Interviewer: A tryptophan on a strand of poly(3-hydroxybutyrate) depolymerase, surrounded by acidic residues, marks the site for this 85-residue minibinder.

The target sequence is: MSNIDIHAYHKLSHEEALNAADELSVDLADKFGINYGWEDEVIHFERPGVNGQIEVKDSELRIKANLGFMLMMLKQPIEQEIVRYLREHFGCEFEQV

The starting binder is: EPPERLVYRVIVRDARRFRRELRRRLRGRSRRIFMEMTPLPDGTVEIDLYRRGRGRPRVREVDLSDEEFSEETRRRIEEMVDELQ

The two are predicted to dock like this:
Amino acid sequence: MSNIDIHAYHKLSHEEALNAADELSVDLADKFGINYGWEDEVIHFERPGVNGQIEVKDSELRIKANLGFMLMMLKQPIEQEIVRYLREHFGCEFEQV
Amino acid sequence: EPPERLVYRVIVRDARRFRRELRRRLRGRSRRIFMEMTPLPDGTVEIDLYRRGRGRPRVREVDLSDEEFSEETRRRIEEMVDELQ
Repeated sequence: MSNIDIHAYHKLSHEEALNAADELSVDLADKFGINYGWEDEVIHFERPGVNGQIEVKDSELRIKANLGFMLMMLKQPIEQEIVRYLREHFGCEFEQV
Repeated sequence: EPPERLVYRVIVRDARRFRRELRRRLRGRSRRIFMEMTPLPDGTVEIDLYRRGRGRPRVREVDLSDEEFSEETRRRIEEMVDELQ
């Protein structure tokens, strides 16, 4: 059921990891028009056709999202941007390099 | 008729600091508060804060573009969070 499930491993402090999640979400909003919001320390994404979240854990950011039919062609571009942004700006590492 | 949905339209100069302060006030709360940001030509940022809902938006404008991020600024942020809960 989940269309995107990315584990971004980090060596950031908790506050830096929260900041990384926030900055990524701003980048995704800018590039893909996906609004986001906070509930406690979890980011939730909302746009017609998108239901997703970022969980901030001790050693990883877990990005999960389901894309509706009309947005399925954006799956790969969104995944590529998540990986690019977190690798470039926060030094994150990923399961499948 | 569904109720109107409250939207706070906030003008800030330091959007990063505003988001950080907002996030601190959301800790431990159960409602999602969403934001939509629009950079303005004068270097400030317009941030719409809202809960998910239906109905026509009822917009309240709040100008926080003062160069000083003060204790009054923090109190106003807390009030907006409380009212959006």

How do they meet?

Designer: Every structure and binding effect here is inferred by computation, not observed. The binder's second strand pairs with the target strand carrying Y36 and W38, while arginines on its first helix face the target's E15, D22 and E23.

Interviewer: The binder's E36, in the second strand, rests against the target's N35. Does E36->D disrupt association?

Designer: No, association is predicted to improve, and this variant becomes the working design. D36 forms a hydrogen bond with N35. The shorter side chain probably places the same charge better beside that amide.

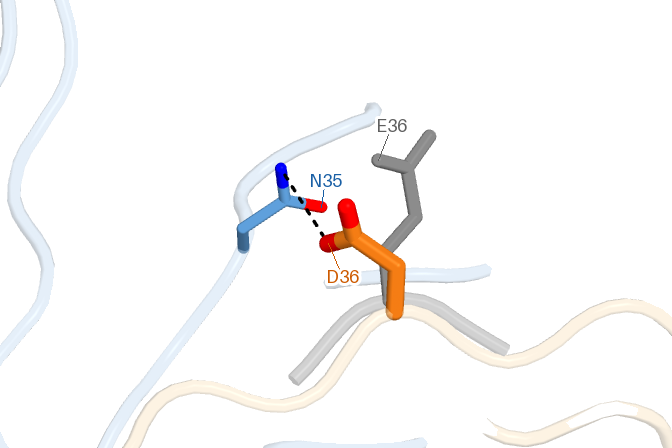
E36->D beside target N35, with the old side chain gray, the new one orange and the target's residues blue. Only one of the repeated predictions is pictured each time, with dashes for its possible hydrogen bonds; only those that persist from model to model count as bonds in the text.

Interviewer: The binder's loop residue R27 forms salt bridges with target E15 and E41, while R31 only grazes target W38 and E39. Is the R27->L/R31->K variant a weaker or stronger partner?

Designer: Weaker, the prediction suggests, so neither mutation is kept. L27 lies against E41 without the salt bridges, and K31 remains peripheral. Losing a positive charge among glutamates is the likely cost, though the mutations aren't tested separately.

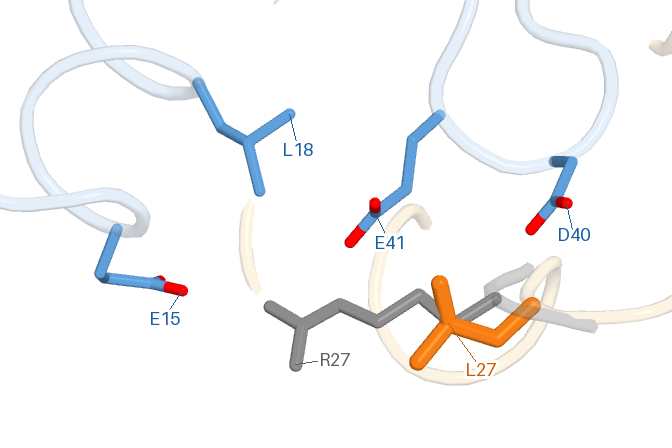
R27->L with target E15, L18, D40 and E41.

Interviewer: E79, in the binder's second helix, has no lasting contact with the target. With E79->R, is binding tightened or loosened?

Designer: Seemingly neither in the model, and E79 stays. R79 makes no lasting contact either, so the added positive charge is presumably too remote to help.

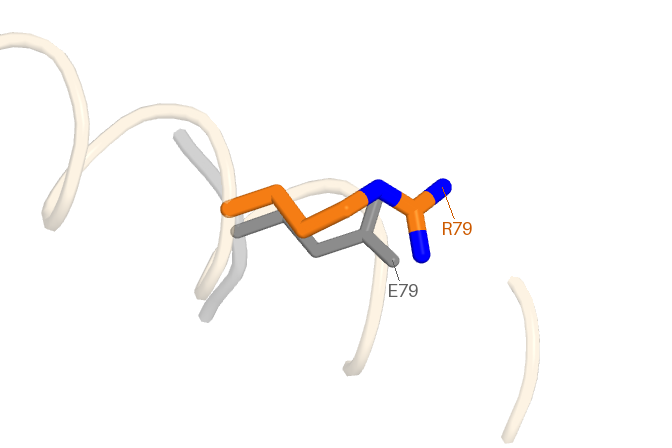
E79->R, with no target residue near enough to be drawn.

Interviewer: Binder R27 bridges to target E15 and E41, and I33, in the second strand, shares a backbone hydrogen bond with target W38. Describe the change in predicted affinity from R27->K/I33->V.

Designer: Predicted affinity rises, and both mutations join the working design. K27 keeps the salt bridge to E41, the binder's R24 picks up E15, and V33 preserves the backbone bond. Sharing the glutamates between neighboring basic residues may help, as may valine's liking for strands, but neither mutation can be credited alone.

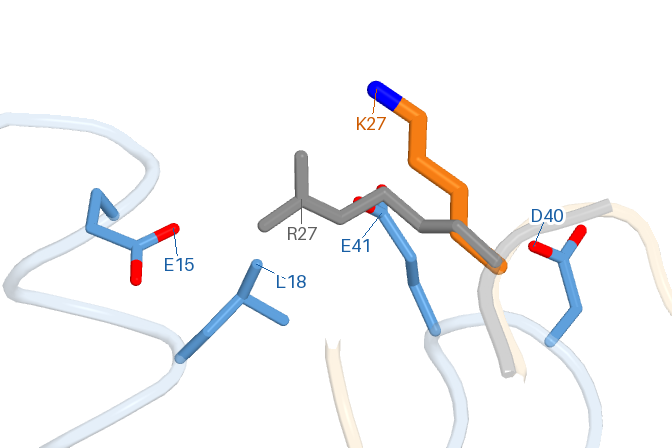
R27->K with target E15, L18, D40 and E41.

Interviewer: In the binder's loop, R32 lies against target E39 and H44 and forms salt bridges with E39 and E46. Could R32->P weaken the interaction?

Designer: Unlikely; it is expected to strengthen it, so P32 is carried forward. Proline still touches E39 but gives up the salt bridges. Meanwhile, binder L26 gains contact with target W38 and a backbone hydrogen bond with target D40, and binder F34 reaches H44. Proline restricts the backbone, which may hold the loop in a shape that seats its neighbors better.

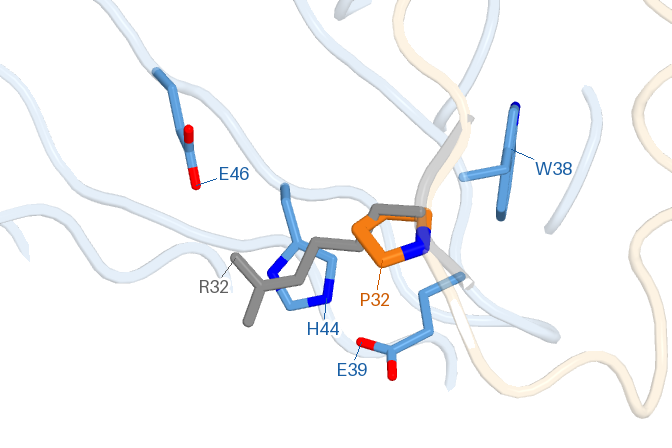
R32->P with target W38, E39, H44 and E46.

Interviewer: R23, on the binder's first helix, pairs with target E15 and leans on L18 and W38. I claim the R23->M variant and the working design bind about equally. True or false?

Designer: False; the variant is predicted to bind worse, and R23 stays. Methionine touches target L18, D22 and W38 but cannot form the salt bridge. Binder R24 also loses E15, and binder L26 comes away from W38. Arginine seems to suit this spot by offering both a long stem for packing and a charged tip.

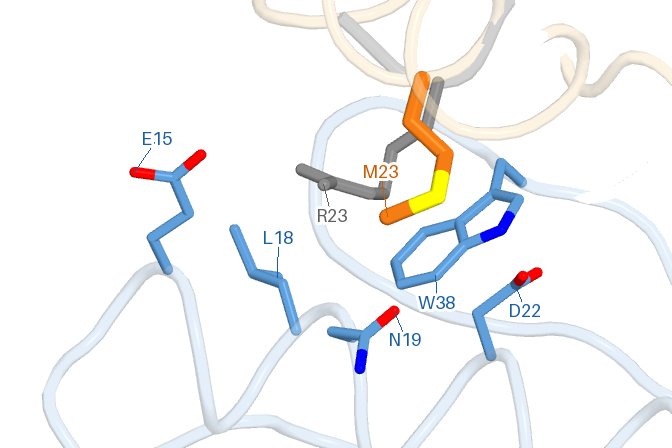
R23->M with target E15, L18, N19, D22 and W38.

Interviewer: F34, in the binder's second strand, covers target Y36, G37, H44 and E46. Does F34->V disrupt association?

Designer: Yes, severely, according to the prediction, so F34 is retained. The variant has no reliable placement on the target, which leaves its contacts unknown. Glycine has no side chain, so G37 plausibly leaves a hollow that a phenyl ring fills and valine cannot.

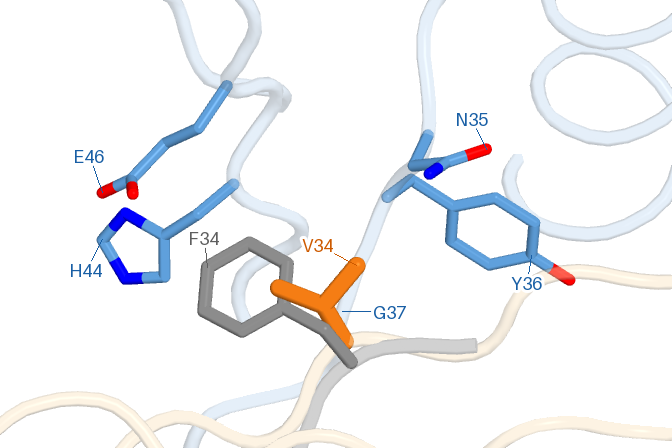
F34->V, laid onto the earlier design's pose, with target N35, Y36, G37, H44 and E46.

Interviewer: Binder D36 now sits against target N35. Is the D36->S variant a weaker or stronger partner?

Designer: Weaker, it appears from the model, and D36 remains. Serine hardly reaches N35, and binder Y50 loses its hydrogen bond to that residue. Farther off, binder L26 loses its contacts with target W38 and D40. Aspartate may offer the best reach here, with serine too short and glutamate longer than needed.

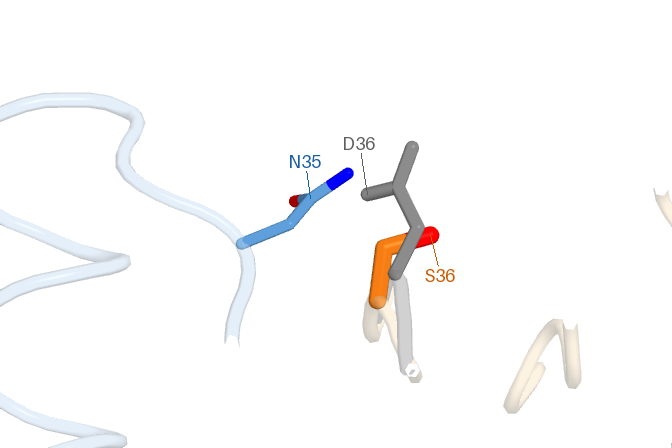
D36->S beside target N35.

Interviewer: M35, in the binder's second strand, meets target Y36 through both packing and a backbone hydrogen bond. With M35->L, is binding tightened or loosened?

Designer: Neither, by the look of the prediction, so the working design keeps M35. Leucine makes the same contacts, suggesting that another hydrophobic side chain of similar bulk can do the job.

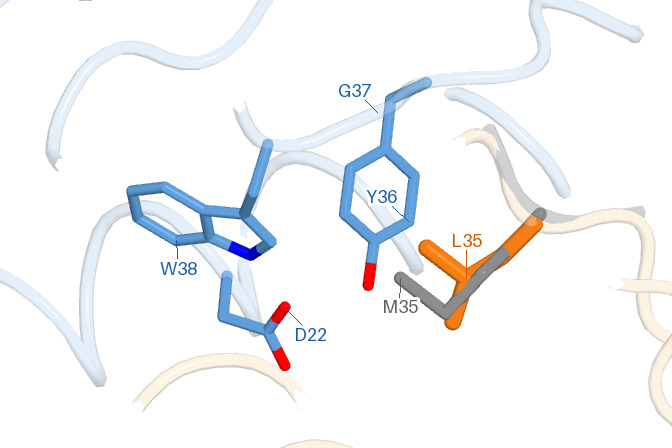
M35->L with target D22, Y36, G37 and W38.

Interviewer: The binder's loop residue R29 just brushes target E39 and D40. What happens to predicted affinity with R29->S?

Designer: Predicted affinity holds steady, and the mutation is not adopted. S29 forms a hydrogen bond to the backbone of D40, and binder P32 gains contact with target H44. The contacts don't explain why these additions bring no benefit.

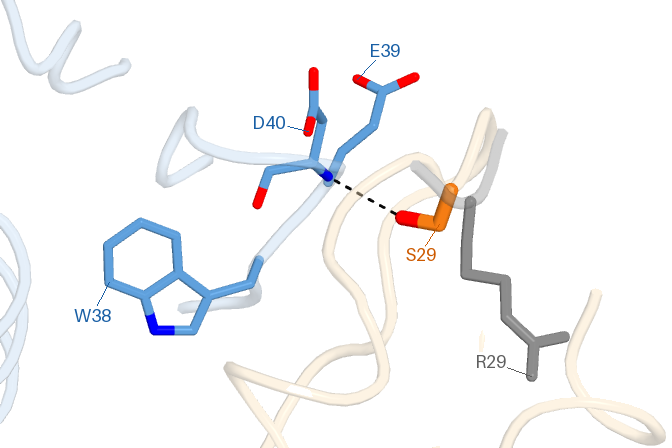
R29->S with target W38, E39 and D40.

Interviewer: S30, in the binder's loop, skims target E39, while F34 spans target Y36, G37, H44 and E46. True or false: the S30->M/F34->I variant binds about as well as the working design?

Designer: False; its computed binding is far worse, and both mutations are dropped. M30 still only skims E39, while I34 retains Y36 and E46 but loses G37 and H44. A cost from M30 can't be excluded, but the earlier valine result points to the missing ring.

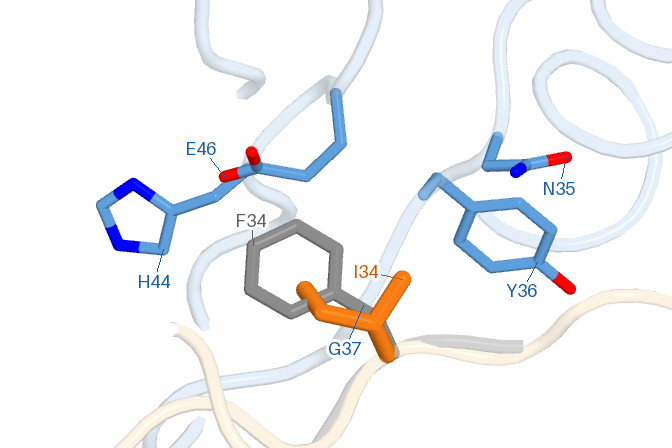
F34->I with target N35, Y36, G37, H44 and E46.

Interviewer: L26, ending the binder's first helix, touches target W38 and bonds to the backbone of D40. Its neighbor K27 rests on target E41 and forms a salt bridge with it. Could L26->A/K27->R weaken the interaction?

Designer: Unlikely; it is expected to stay similar, and the working design is unchanged. A26 keeps leucine's contacts, and R27 still bridges to E41. Binder P32 gains target G37, while binder R24 loses target E15 and binder V33 loses its backbone bond to W38. Leucine's full bulk seems dispensable, at least in this pairing.

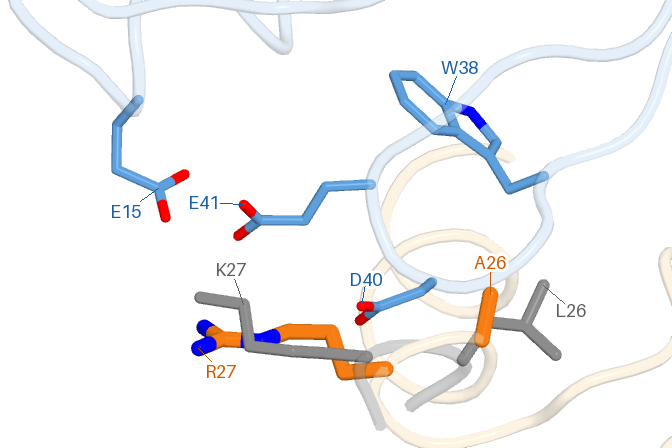
L26->A/K27->R with target E15, W38, D40 and E41.

Interviewer: Binder P32 touches target E39, and binder D36 touches target N35. Does restoring the starting residues, P32->R/D36->E, disrupt association?

Designer: Yes, modelled association suffers, so P32 and D36 stay. R32 regains target H44 and the salt bridge to E39, E36 still touches N35, and binder Y50 gains a hydrogen bond to target E46. However, binder L26 loses its backbone bond to target D40. This agrees with the earlier single mutations and suggests that backbone fit can outweigh extra side-chain contacts.

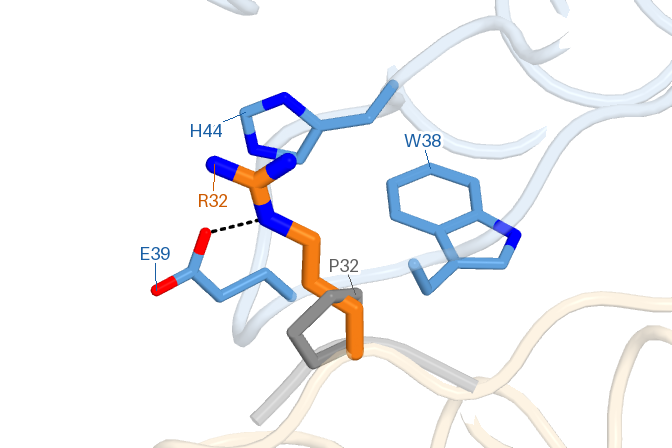
P32->R with target W38, E39 and H44.

Interviewer: Back to binder L26, nestled against target W38 and bonded to the backbone of D40. Is the L26->W variant a weaker or stronger partner?

Designer: Much weaker, as predicted here, and L26 is kept. W26 scarcely meets W38, and the bond to D40 disappears. Since alanine and leucine both fit, tryptophan is probably too bulky to let the backbones approach.

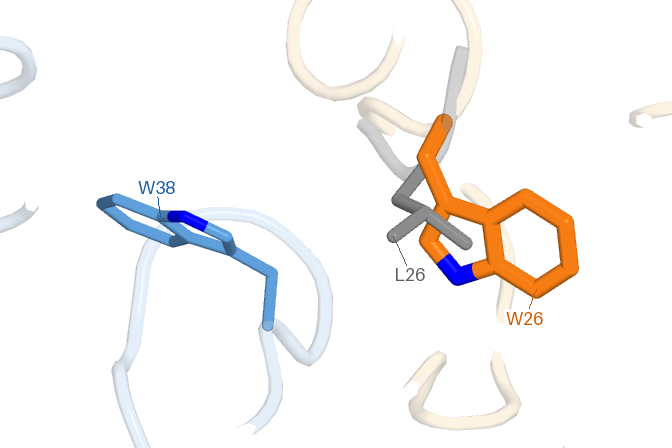
L26->W beside target W38.

Interviewer: Binder M35 lies against target Y36 and pairs with its backbone. With M35->A, is binding tightened or loosened?

Designer: Greatly loosened, by the look of the model, so M35 stays. Alanine keeps the backbone bond but loses the packing, and binder D36 parts from target N35. Given that leucine is tolerated, strand pairing here appears to need hydrophobic bulk alongside it.

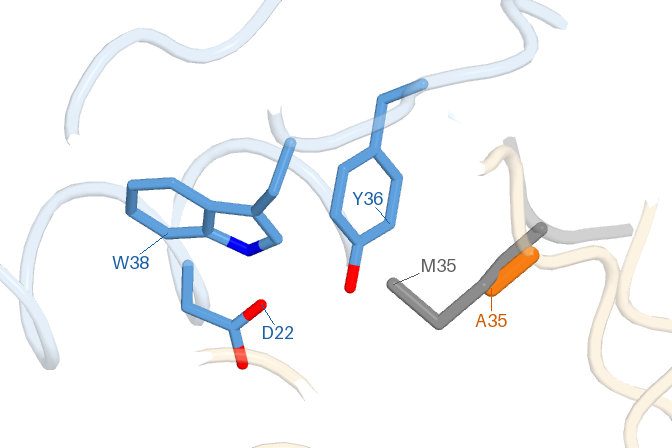
M35->A with target D22, Y36 and W38.

Interviewer: In the binder's loop, the backbone of G28 forms a hydrogen bond to target D40, and S30 lightly touches target E39. Describe the change in predicted affinity from G28->Y/S30->N.

Designer: Predicted affinity stays about level, and neither mutation is taken up. Y28 keeps the bond to D40, and N30 remains marginal. A bond made through the backbone can presumably survive a larger side chain when there is room for it.

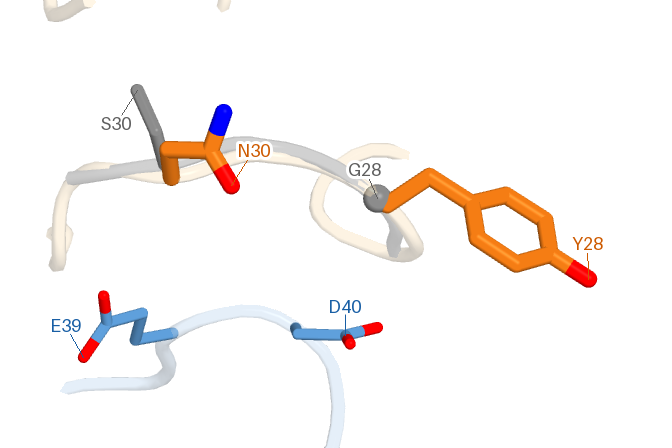
G28->Y/S30->N with target E39 and D40.

Interviewer: Which design comes out best overall?

Designer: The one carrying R27->K/R32->P/I33->V/E36->D. It is predicted to bind far better than the start, with a confidently modelled interface.

Its sequence is: EPPERLVYRVIVRDARRFRRELRRRLKGRSRPVFMDMTPLPDGTVEIDLYRRGRGRPRVREVDLSDEEFSEETRRRIEEMVDELQ

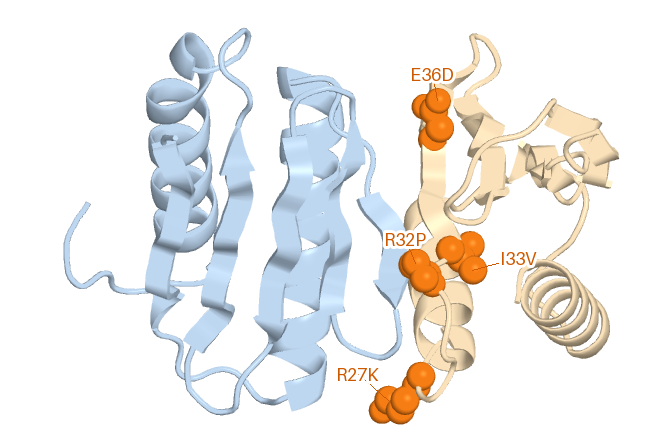
The whole final complex, with the target pale blue, the binder pale orange and the side chains that differ from the start as orange spheres.

Interviewer: So what does this target want from a binder?

Designer: The predictions favor a strand whose positions 33 and 35 pair with the backbone of target W38 and Y36. Along that binder strand, they favor phenylalanine at 34 over target G37, methionine or leucine at 35, and aspartate at 36 beside target N35. Proline is preferred at binder position 32, and position 26 accommodates leucine or, apparently, alanine.

They also favor positive charges placed directly against the target's acids: binder R23 and R24 at E15, and a basic residue at 27 beside E41. Binder R16 and R19 at target D22 and E23, and binder R52 at target E46, fit that pattern, though no variant tests them.

The predictions argue against replacing the ring at binder position 34 with a branched aliphatic side chain, shrinking 35 to alanine or 36 to serine, crowding 26 with tryptophan, and removing the charge at 23 or, probably, 27.